User: The target is the photosystem I iron-sulfur center from Bacillota: MMAYEQKNNQPYTVRVYEQGCKECGYCIKVCPRNVFVQANYFNDKGYRPVQVKFPEKCIGCRRCFFACPDFSIDVKQGGKDSL

The starting antibody Fv, with chains H: and L: each numbered sequentially, is: VH: QVQLVQSGAEVKKPGASVKVSCKASGYTSTYYFIHWVRQAPGQGLEWMGETFAGTGAATYNEKFKGKATMTRDTSTSTAYMELSSLRSEDTAVYYCTIEILGNPESTYWGQGTLVTVSS VL: DIVMTQTPLSLSVTPGQPASISCRSSQSLYNSDDGYSLEWYLQKPGQSPKLLIYKGSNRASGVPDRFSGSGSGTDFTLKISRVEAEDVGVYYCFQTYDLPYTFGQGTKLEIK

Predicted structure:
């Protein structure tokens, strides 16, 4: 597992505001690295929100942020040494 | 059904800029990405970047940051790519192509726009 | 950047004979159970590229069944079971696994 990481630190932080998610599935469809999965529980509005399952796979493309109609996803670049 | 029609060929002098357009028809949603791909004469294909039609946000290949600016106008279903500070090595055919969300085989290409940069 | 290396760069084939084009990536393109982030395109003379294969092995709509894609990890192959005159052009592999997305250098297929 650790032998497959390109870096020991994660260059990007991906966060989901789960109570804002309405389970449209666009972030799952657009993510080139399958970072997200649908939860097996419901949020307060009765939707199954998406979870960040594999944050280490994120490449920083921000496609998920662009495609979220509920503005519930944020992607931040970690550390000072990037870009 | 979906069609992409690009603007006509352009001849430019070094130092000028050019704006290539790509008009989509036959698809009414804004849930797609527009990609730009260049092909220098006698060369292969090179991915330049993408724009999300819904927001206009763009992700560039680092090689083209500062050279290319990608925008779109949802009211006319038209994507644009502007190339600045043109040099002779920018001579190429520039293609637009769209990627429709949730449909991995839905890729449609424009006919290409030849941009020639000569002194 | 992921480097995509195609072999051969040029291929001359007698009509009706098979053809095989190899594409090697500098790192794995495996993307879970959904397949590989690898596409094949054909650019016929004077035309825009057209999608043949997506996710490594899936034929795009309207592509004849004589075209097939296979491979795993870093090694991918496009096969044409019986080459026809209309198959002339340049074939490109394309990866969408990591930014920037990159093409192979192309394989020109000709009829001899």
């Amino acid at each position: 597992m650790m032998a497959y990481e390109q870096k020991n630190n994660q260059p990007y932080t991906v966060r989901v505001y789960e109570q804002g998610c309405k389970e449209c599935g666009y972030c799952i469809k657009v993510c080139p690295r399958n970072v997200f999965v649908q939860a097996n529980y419901f949020n307060d509005k009765g939707y199954r929100p998406v979870q960040v399952k594999f944050p280490e796979k994120c490449i920083g493309c921000r496609r998920c942020f662009f495609a979220c109609p509920d503005f519930s996803i944020d992607v931040k670049q970690g550390g000072k040494d990037s870009l | 059904q979906v069609q992409l029609v690009q603007s006509g060929a352009e001849v430019k002098k070094p130092g000028a800029s050019v704006k290539v357009s790509c008009k989509a028809s036959g698809y009414t949603s804004t849930y797609y990405f527009i990609h730009w791909v260049r092909q220098a004469p006698g060369q292969g294909l090179e991915w330049m970047g993408e724009t999300f039609a819904g927001t206009g946000a763009a992700t560039y290949n680092e090689k083209f940051k500062g050279k290319a600016t990608m925008t779109r106008d949802t009211s006319t279903s038209t994507a644009y790519m502007e190339l600045s500070s043109l040099r002779s090595e920018d001579t190429a055919v520039y293609y637009c192509t769209i990627e429709i969300l949730g449909n991995p085989e839905s890729t449609y290409w424009g006919q290409g726009t030849l941009v020639t940069v000569s002194s | 950047d992921i480097v995509m290396t195609q072999t051969p760069l040029s291929l001359s084939v007698t009509p009706g004979q098979p053809a095989s084009i190899s594409c090697r990536s500098s790192q794995s393109l495996y993307n879970s159970d959904d397949g590989y982030s690898l596409e094949w395109y054909l650019q016929k003379p004077g035309q825009s590229p057209k999608l043949l294969i997506y996710k490594g092995s899936n034929r795009a709509s309207g592509v004849p069944d004589r075209f097939s894609g296979s491979g795993s990890g870093t090694d991918f192959t496009l096969k044409i079971s019986r080459v026809e005159a209309e198959d002339v052009g340049v074939y490109y592999c394309f990866q969408t696994y990591d930014l920037p997305y990159t093409f192979g250098q192309g394989t020109k297929l000709e009829i001899k």

Advisor: All structures and effects here come from comparing computed predictions, not from measurements.

User: How would L:S32K with L:D98S change predicted engagement with the target?

Advisor: It weakens predicted engagement. L:Ser32 in CDR-L1 hydrogen-bonds to target Asn34, while L:Asp98 grazes target Arg33 and Ile59. Adding positive charge and removing negative charge near an arginine may be unfavorable, but the candidate has no reliable pose to check. The start remains the current lead.

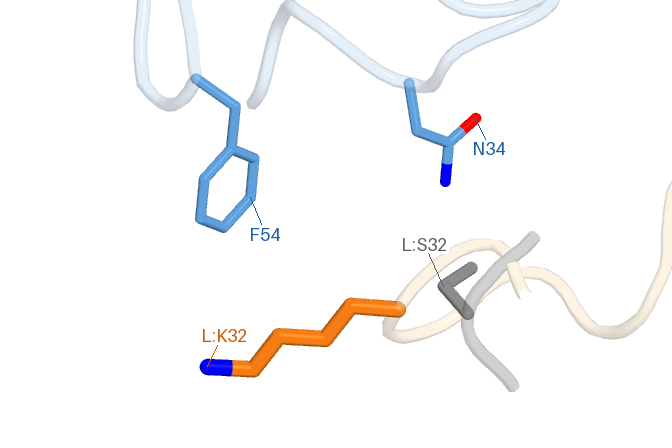
L:S32K near target Asn34 and Phe54, with the old side chain gray, the new one orange and target residues blue. In every panel, a dashed line is a polar contact in that particular model; some don't hold up in repeat predictions, and the text doesn't count them.

User: Do H:Y31R, H:T55N and L:Y97N make a weaker predicted binder?

Advisor: Yes, weaker, so they are dropped. H:Tyr31 rests against target Tyr26, H:Thr55 brushes target Phe66, and L:Tyr97 both hydrogen-bonds to and lies against target Arg33. Losing two aromatic rings may matter, though the new contacts are uncertain.

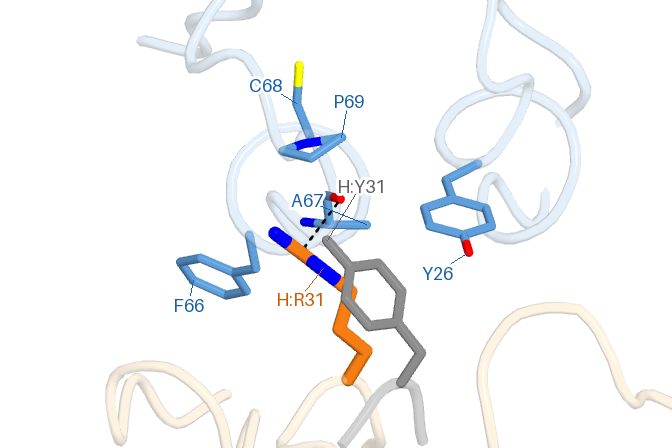
H:Y31R near target Tyr26, Ala67 and Pro69.

User: Would a candidate with H:L101I, H:G102A and L:T96S lose grip in the model?

Advisor: No, its predicted grip tightens, making it the current lead. In CDR-H3, H:Ile101 keeps leucine's hydrophobic contacts with target Tyr26 and Val30, and H:Ala102 gains a backbone hydrogen bond to target Lys29, perhaps because alanine steadies the loop. L:Ser96 still skims target Pro32. Elsewhere, H:Tyr31 reaches target Pro69, and L:Asn31 trades a hydrogen bond to target Asn34 for close contact. No single substitution can take the credit.

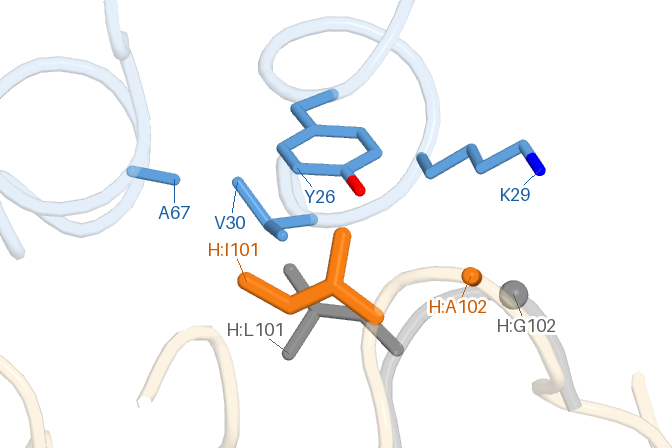
H:L101I and H:G102A near target Tyr26, Lys29 and Val30.

User: Can you check whether H:Y31W with H:S106E gives the target a stronger predicted partner?

Advisor: No, a far weaker one, so the current lead stays. H:Tyr31 in CDR-H1 sits against target Tyr26, Ala67 and Pro69, while H:Ser106 makes no lasting contact. With no dependable pose, the larger ring and the added charge cannot be told apart as causes.

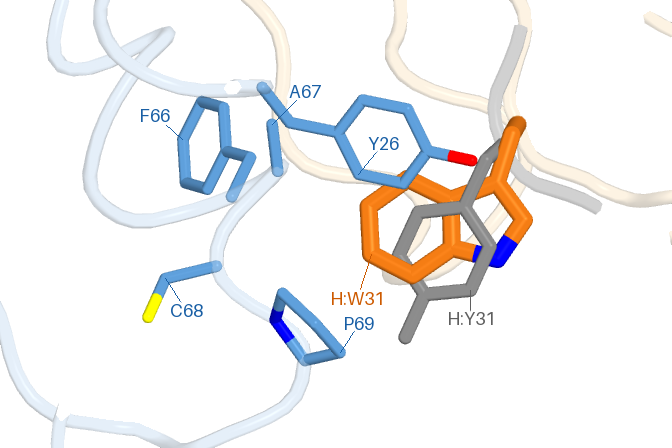
H:Y31W near target Tyr26, Ala67 and Pro69.

User: Might H:Y31N, L:N31D and L:G56I be expected to bind more poorly?

Advisor: Yes, much poorer binding is expected, and they are discarded. H:Tyr31 loses its ring, and L:Gly56 has no stable contact to lose. L:Asn31 hydrogen-bonds to the backbone of target Pro32, which an aspartate side chain could not do as a donor. The candidate's placement is unresolved, so these are only possible causes.

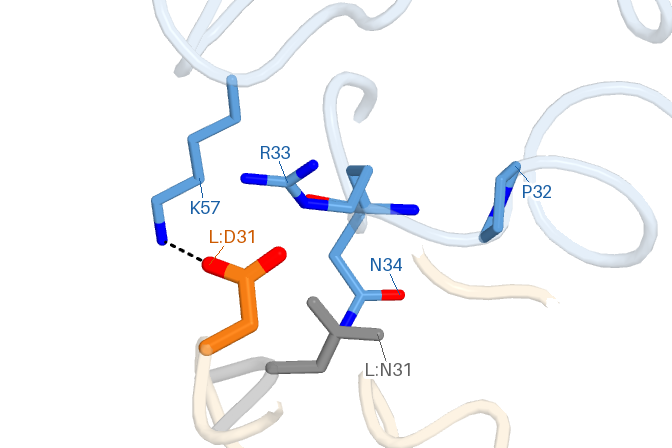
L:N31D near target Pro32, Arg33 and Asn34.

User: Would the predictions prefer H:T55F with H:A57V over the current lead?

Advisor: No, the two are predicted to bind about equally, so the current lead stays. In CDR-H2, H:Phe55 lies against target Phe66, which threonine only brushed, and H:Val57 touches that ring as alanine did. The added hydrophobic contact brings no clear net gain.

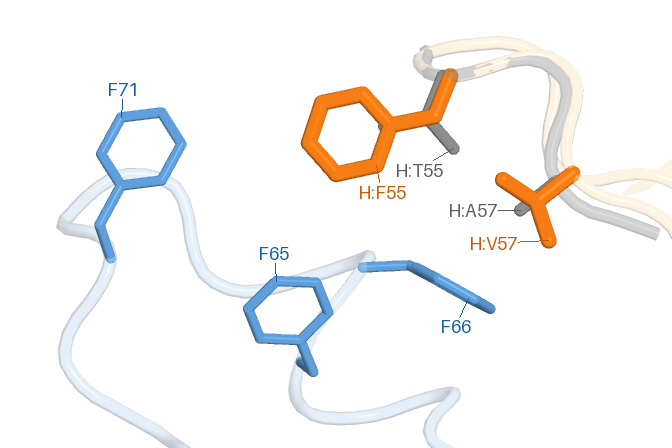
H:T55F and H:A57V near target Phe65, Phe66 and Phe71.

User: How would H:Y31D, L:N31S and L:Y97L change modelled engagement?

Advisor: They weaken it greatly in the model and are not kept. The candidate cannot be placed reliably, but it alters three established contacts: the H:Tyr31 ring at target Tyr26, the L:Asn31 amide at target Pro32, and L:Tyr97 at target Arg33. Leucine's side chain cannot hydrogen-bond as tyrosine's can.

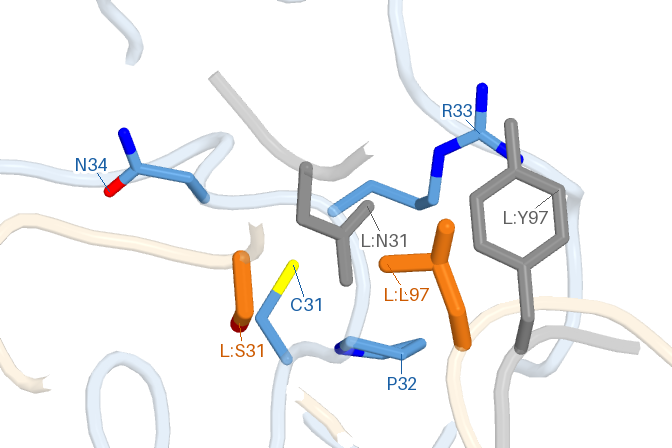
L:N31S and L:Y97L near target Pro32, Arg33 and Asn34.

User: Do H:F33N and L:D34Y make a weaker predicted binder?

Advisor: Yes, far weaker, and both are dropped. H:Phe33 covers target Val30 and Arg63, and L:Asp34 adjoins target Asn34. Asparagine may leave a gap and tyrosine may crowd its neighbors, though no trustworthy pose confirms either.

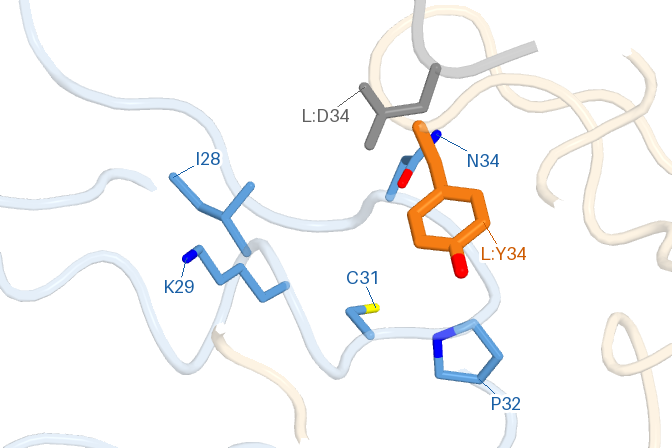
L:D34Y, overlaid on the earlier design's pose, near target Lys29, Pro32 and Asn34.

User: Would a candidate with H:A102V and L:D98L lose grip in the model?

Advisor: Yes, its predicted grip loosens sharply, so the current lead holds. Branched valine might disturb the backbone hydrogen bond from H:Ala102 to target Lys29, while leucine removes the L:Asp98 charge near target Arg33. The new arrangement is too uncertain to say.

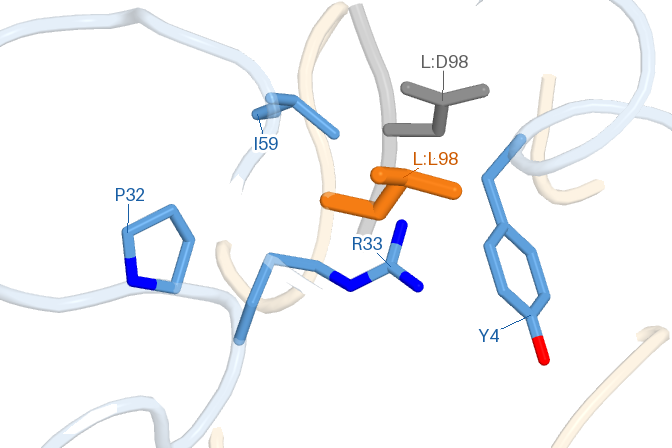
L:D98L near target Arg33 and Ile59.

User: Do H:F52I, L:D98A and L:L99V give the target a stronger predicted partner?

Advisor: No, a far weaker one, which is set aside. H:Phe52 meets target Phe66 and Ala67, L:Leu99 meets target Ile59, and L:Asp98 lies near target Arg33. All three shrink, plausibly loosening the fit, but the model settles on no clear pose.

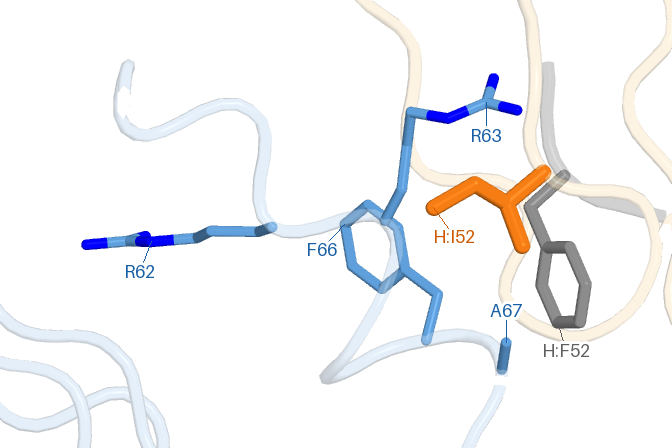
H:F52I, overlaid on the earlier design's pose, near target Arg63, Phe66 and Ala67.

User: Might H:F52L, L:S96P and L:D98Y be expected to bind more poorly?

Advisor: Yes, much poorer binding is expected, and none is kept. The H:Phe52 ring against target Phe66 and the L:Asp98 charge disappear again, while proline may distort CDR-L3 near target Pro32. Without a credible pose, the cause stays open.

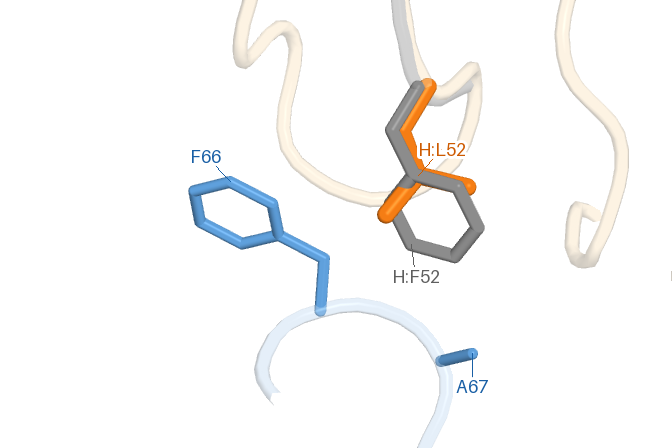
H:F52L near target Phe66 and Ala67.

User: Would the predictions prefer H:Y31W, H:T55F and L:Y30E over the current lead?

Advisor: Yes, this candidate is predicted to bind better and becomes the current lead. H:Trp31 keeps tyrosine's contacts and adds a hydrogen bond to the backbone of target Ala67, plausibly through its indole NH. H:Phe55 lies against target Phe65 and Phe66, and L:Glu30 lightly touches target Lys57. H:Phe33 gains contact with target Phe66 as H:Ala57 loses its close fit there. Tryptophan can evidently fit, which casts suspicion on H:S106E in the earlier pair, though no substitution is isolated.

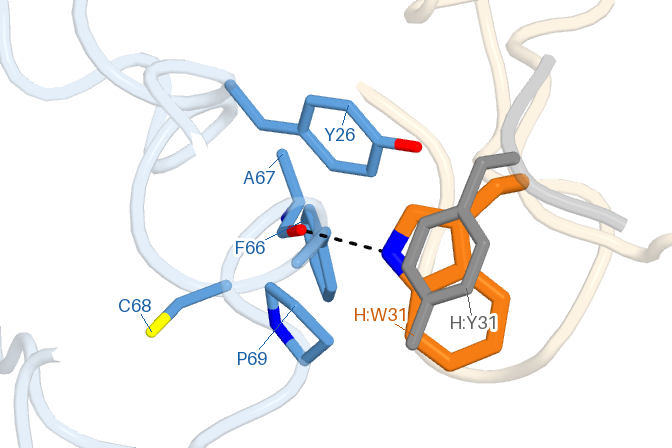
H:Y31W near target Tyr26, Ala67 and Pro69.

User: How would H:F33W, L:D98V and L:Y101E change predicted engagement?

Advisor: They weaken predicted engagement greatly and are dropped. L:Asp98 now forms a salt bridge with target Arg33, which valine cannot make. Tryptophan may overfill the H:Phe33 site among target Val30, Arg63 and Phe66, and L:Tyr101 gives up a ring with several light contacts. The candidate's own contacts are unresolved.

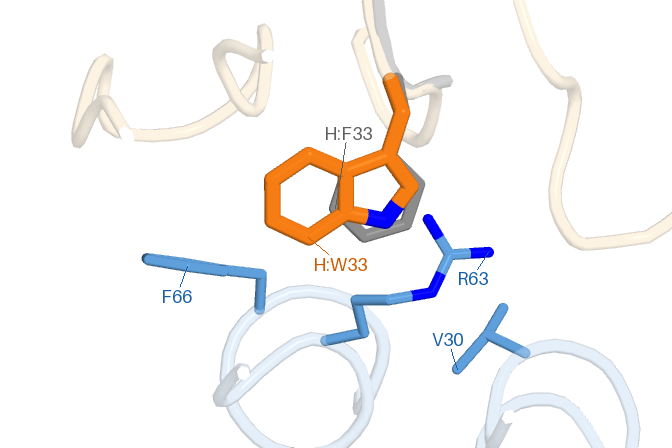
H:F33W, overlaid on the earlier design's pose, near target Val30, Arg63 and Phe66.

User: Do H:I101T and L:Y97R make a weaker predicted binder?

Advisor: Yes, far weaker, so the current lead stands. Threonine is smaller and more polar than H:Ile101, which nestles against target Tyr26, Val30 and Ala67. Arginine in place of L:Tyr97 could repel target Arg33. Both are inferences, since no firm pose emerges.

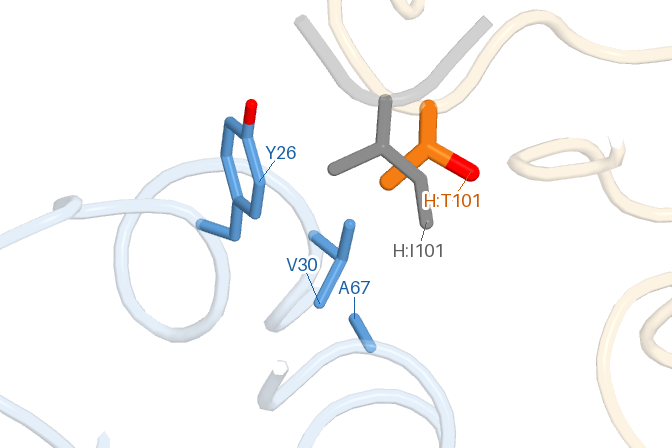
H:I101T near target Tyr26, Val30 and Ala67.

User: Would a candidate with H:A57G and L:S37N lose grip in the model?

Advisor: No, its predicted grip tightens, and it becomes the current lead. L:Asn37 keeps serine's hydrogen bond to the backbone of target Pro32, and its longer side chain also rests against that residue. H:Gly57, like alanine, only skims target Phe66. H:Thr59 gains a hydrogen bond to the backbone of target Cys61, while H:Phe55 loses close contact with target Phe66 and H:Ile101 with target Ala67. Either substitution could be responsible.

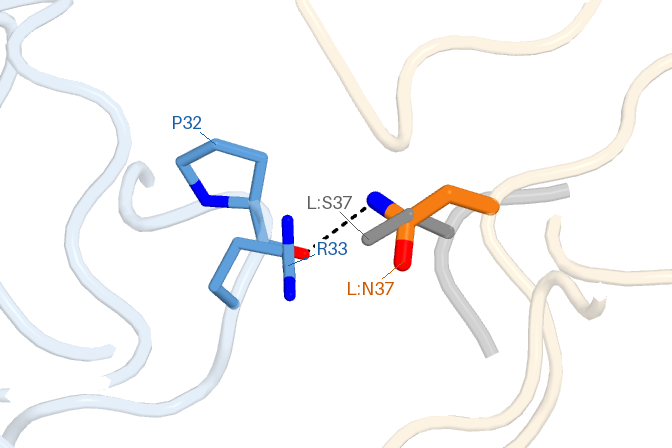
L:S37N near target Pro32 and Arg33.

User: Which design is best overall?

Advisor: That last candidate, carrying H:Y31W, H:T55F, H:A57G, H:L101I, H:G102A, L:Y30E, L:S37N and L:T96S. It is predicted to bind far better than the start, with moderate confidence in its interface: VH: QVQLVQSGAEVKKPGASVKVSCKASGYTSTWYFIHWVRQAPGQGLEWMGETFAGFGGATYNEKFKGKATMTRDTSTSTAYMELSSLRSEDTAVYYCTIEIIANPESTYWGQGTLVTVSS VL: DIVMTQTPLSLSVTPGQPASISCRSSQSLENSDDGYNLEWYLQKPGQSPKLLIYKGSNRASGVPDRFSGSGSGTDFTLKISRVEAEDVGVYYCFQSYDLPYTFGQGTKLEIK

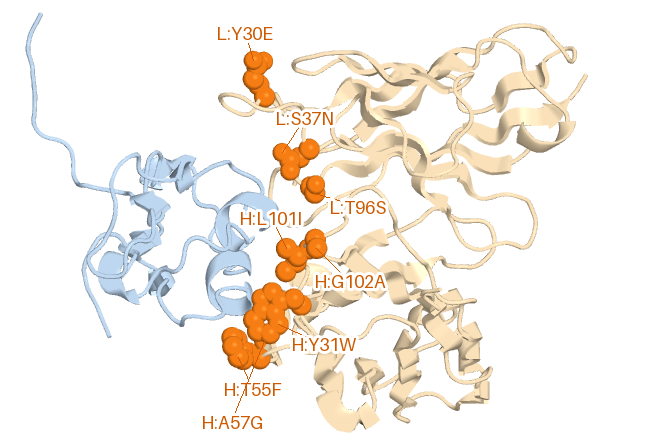
The whole final complex, with the target pale blue, the binder pale orange and side chains that differ from the start as orange spheres.

User: What does this target want from a binder?

Advisor: The predictions favor hydrophobic side chains against its helices: H:Trp31 at target Tyr26, Ala67 and Pro69, H:Phe33 and H:Phe52 around target Phe66, and H:Ile101 at target Tyr26 and Val30. The acidic H:Glu50 and H:Glu99 form salt bridges with target Arg63, though neither is varied here.

On the target's loops, they favor hydrogen-bonding side chains: L:Asn31 and L:Asn37 at the Pro32 backbone, L:Tyr97 at Arg33 and H:Thr59 at the Cys61 backbone. L:Leu99 adds a hydrophobic contact with target Ile59.

They suggest avoiding polar or charged replacements for H:Trp31 and H:Ile101, and any replacement of H:Phe33, H:Phe52, L:Asn31, L:Tyr97 or L:Asp98. Because every candidate combines substitutions, these are recurring or plausible patterns rather than isolated effects.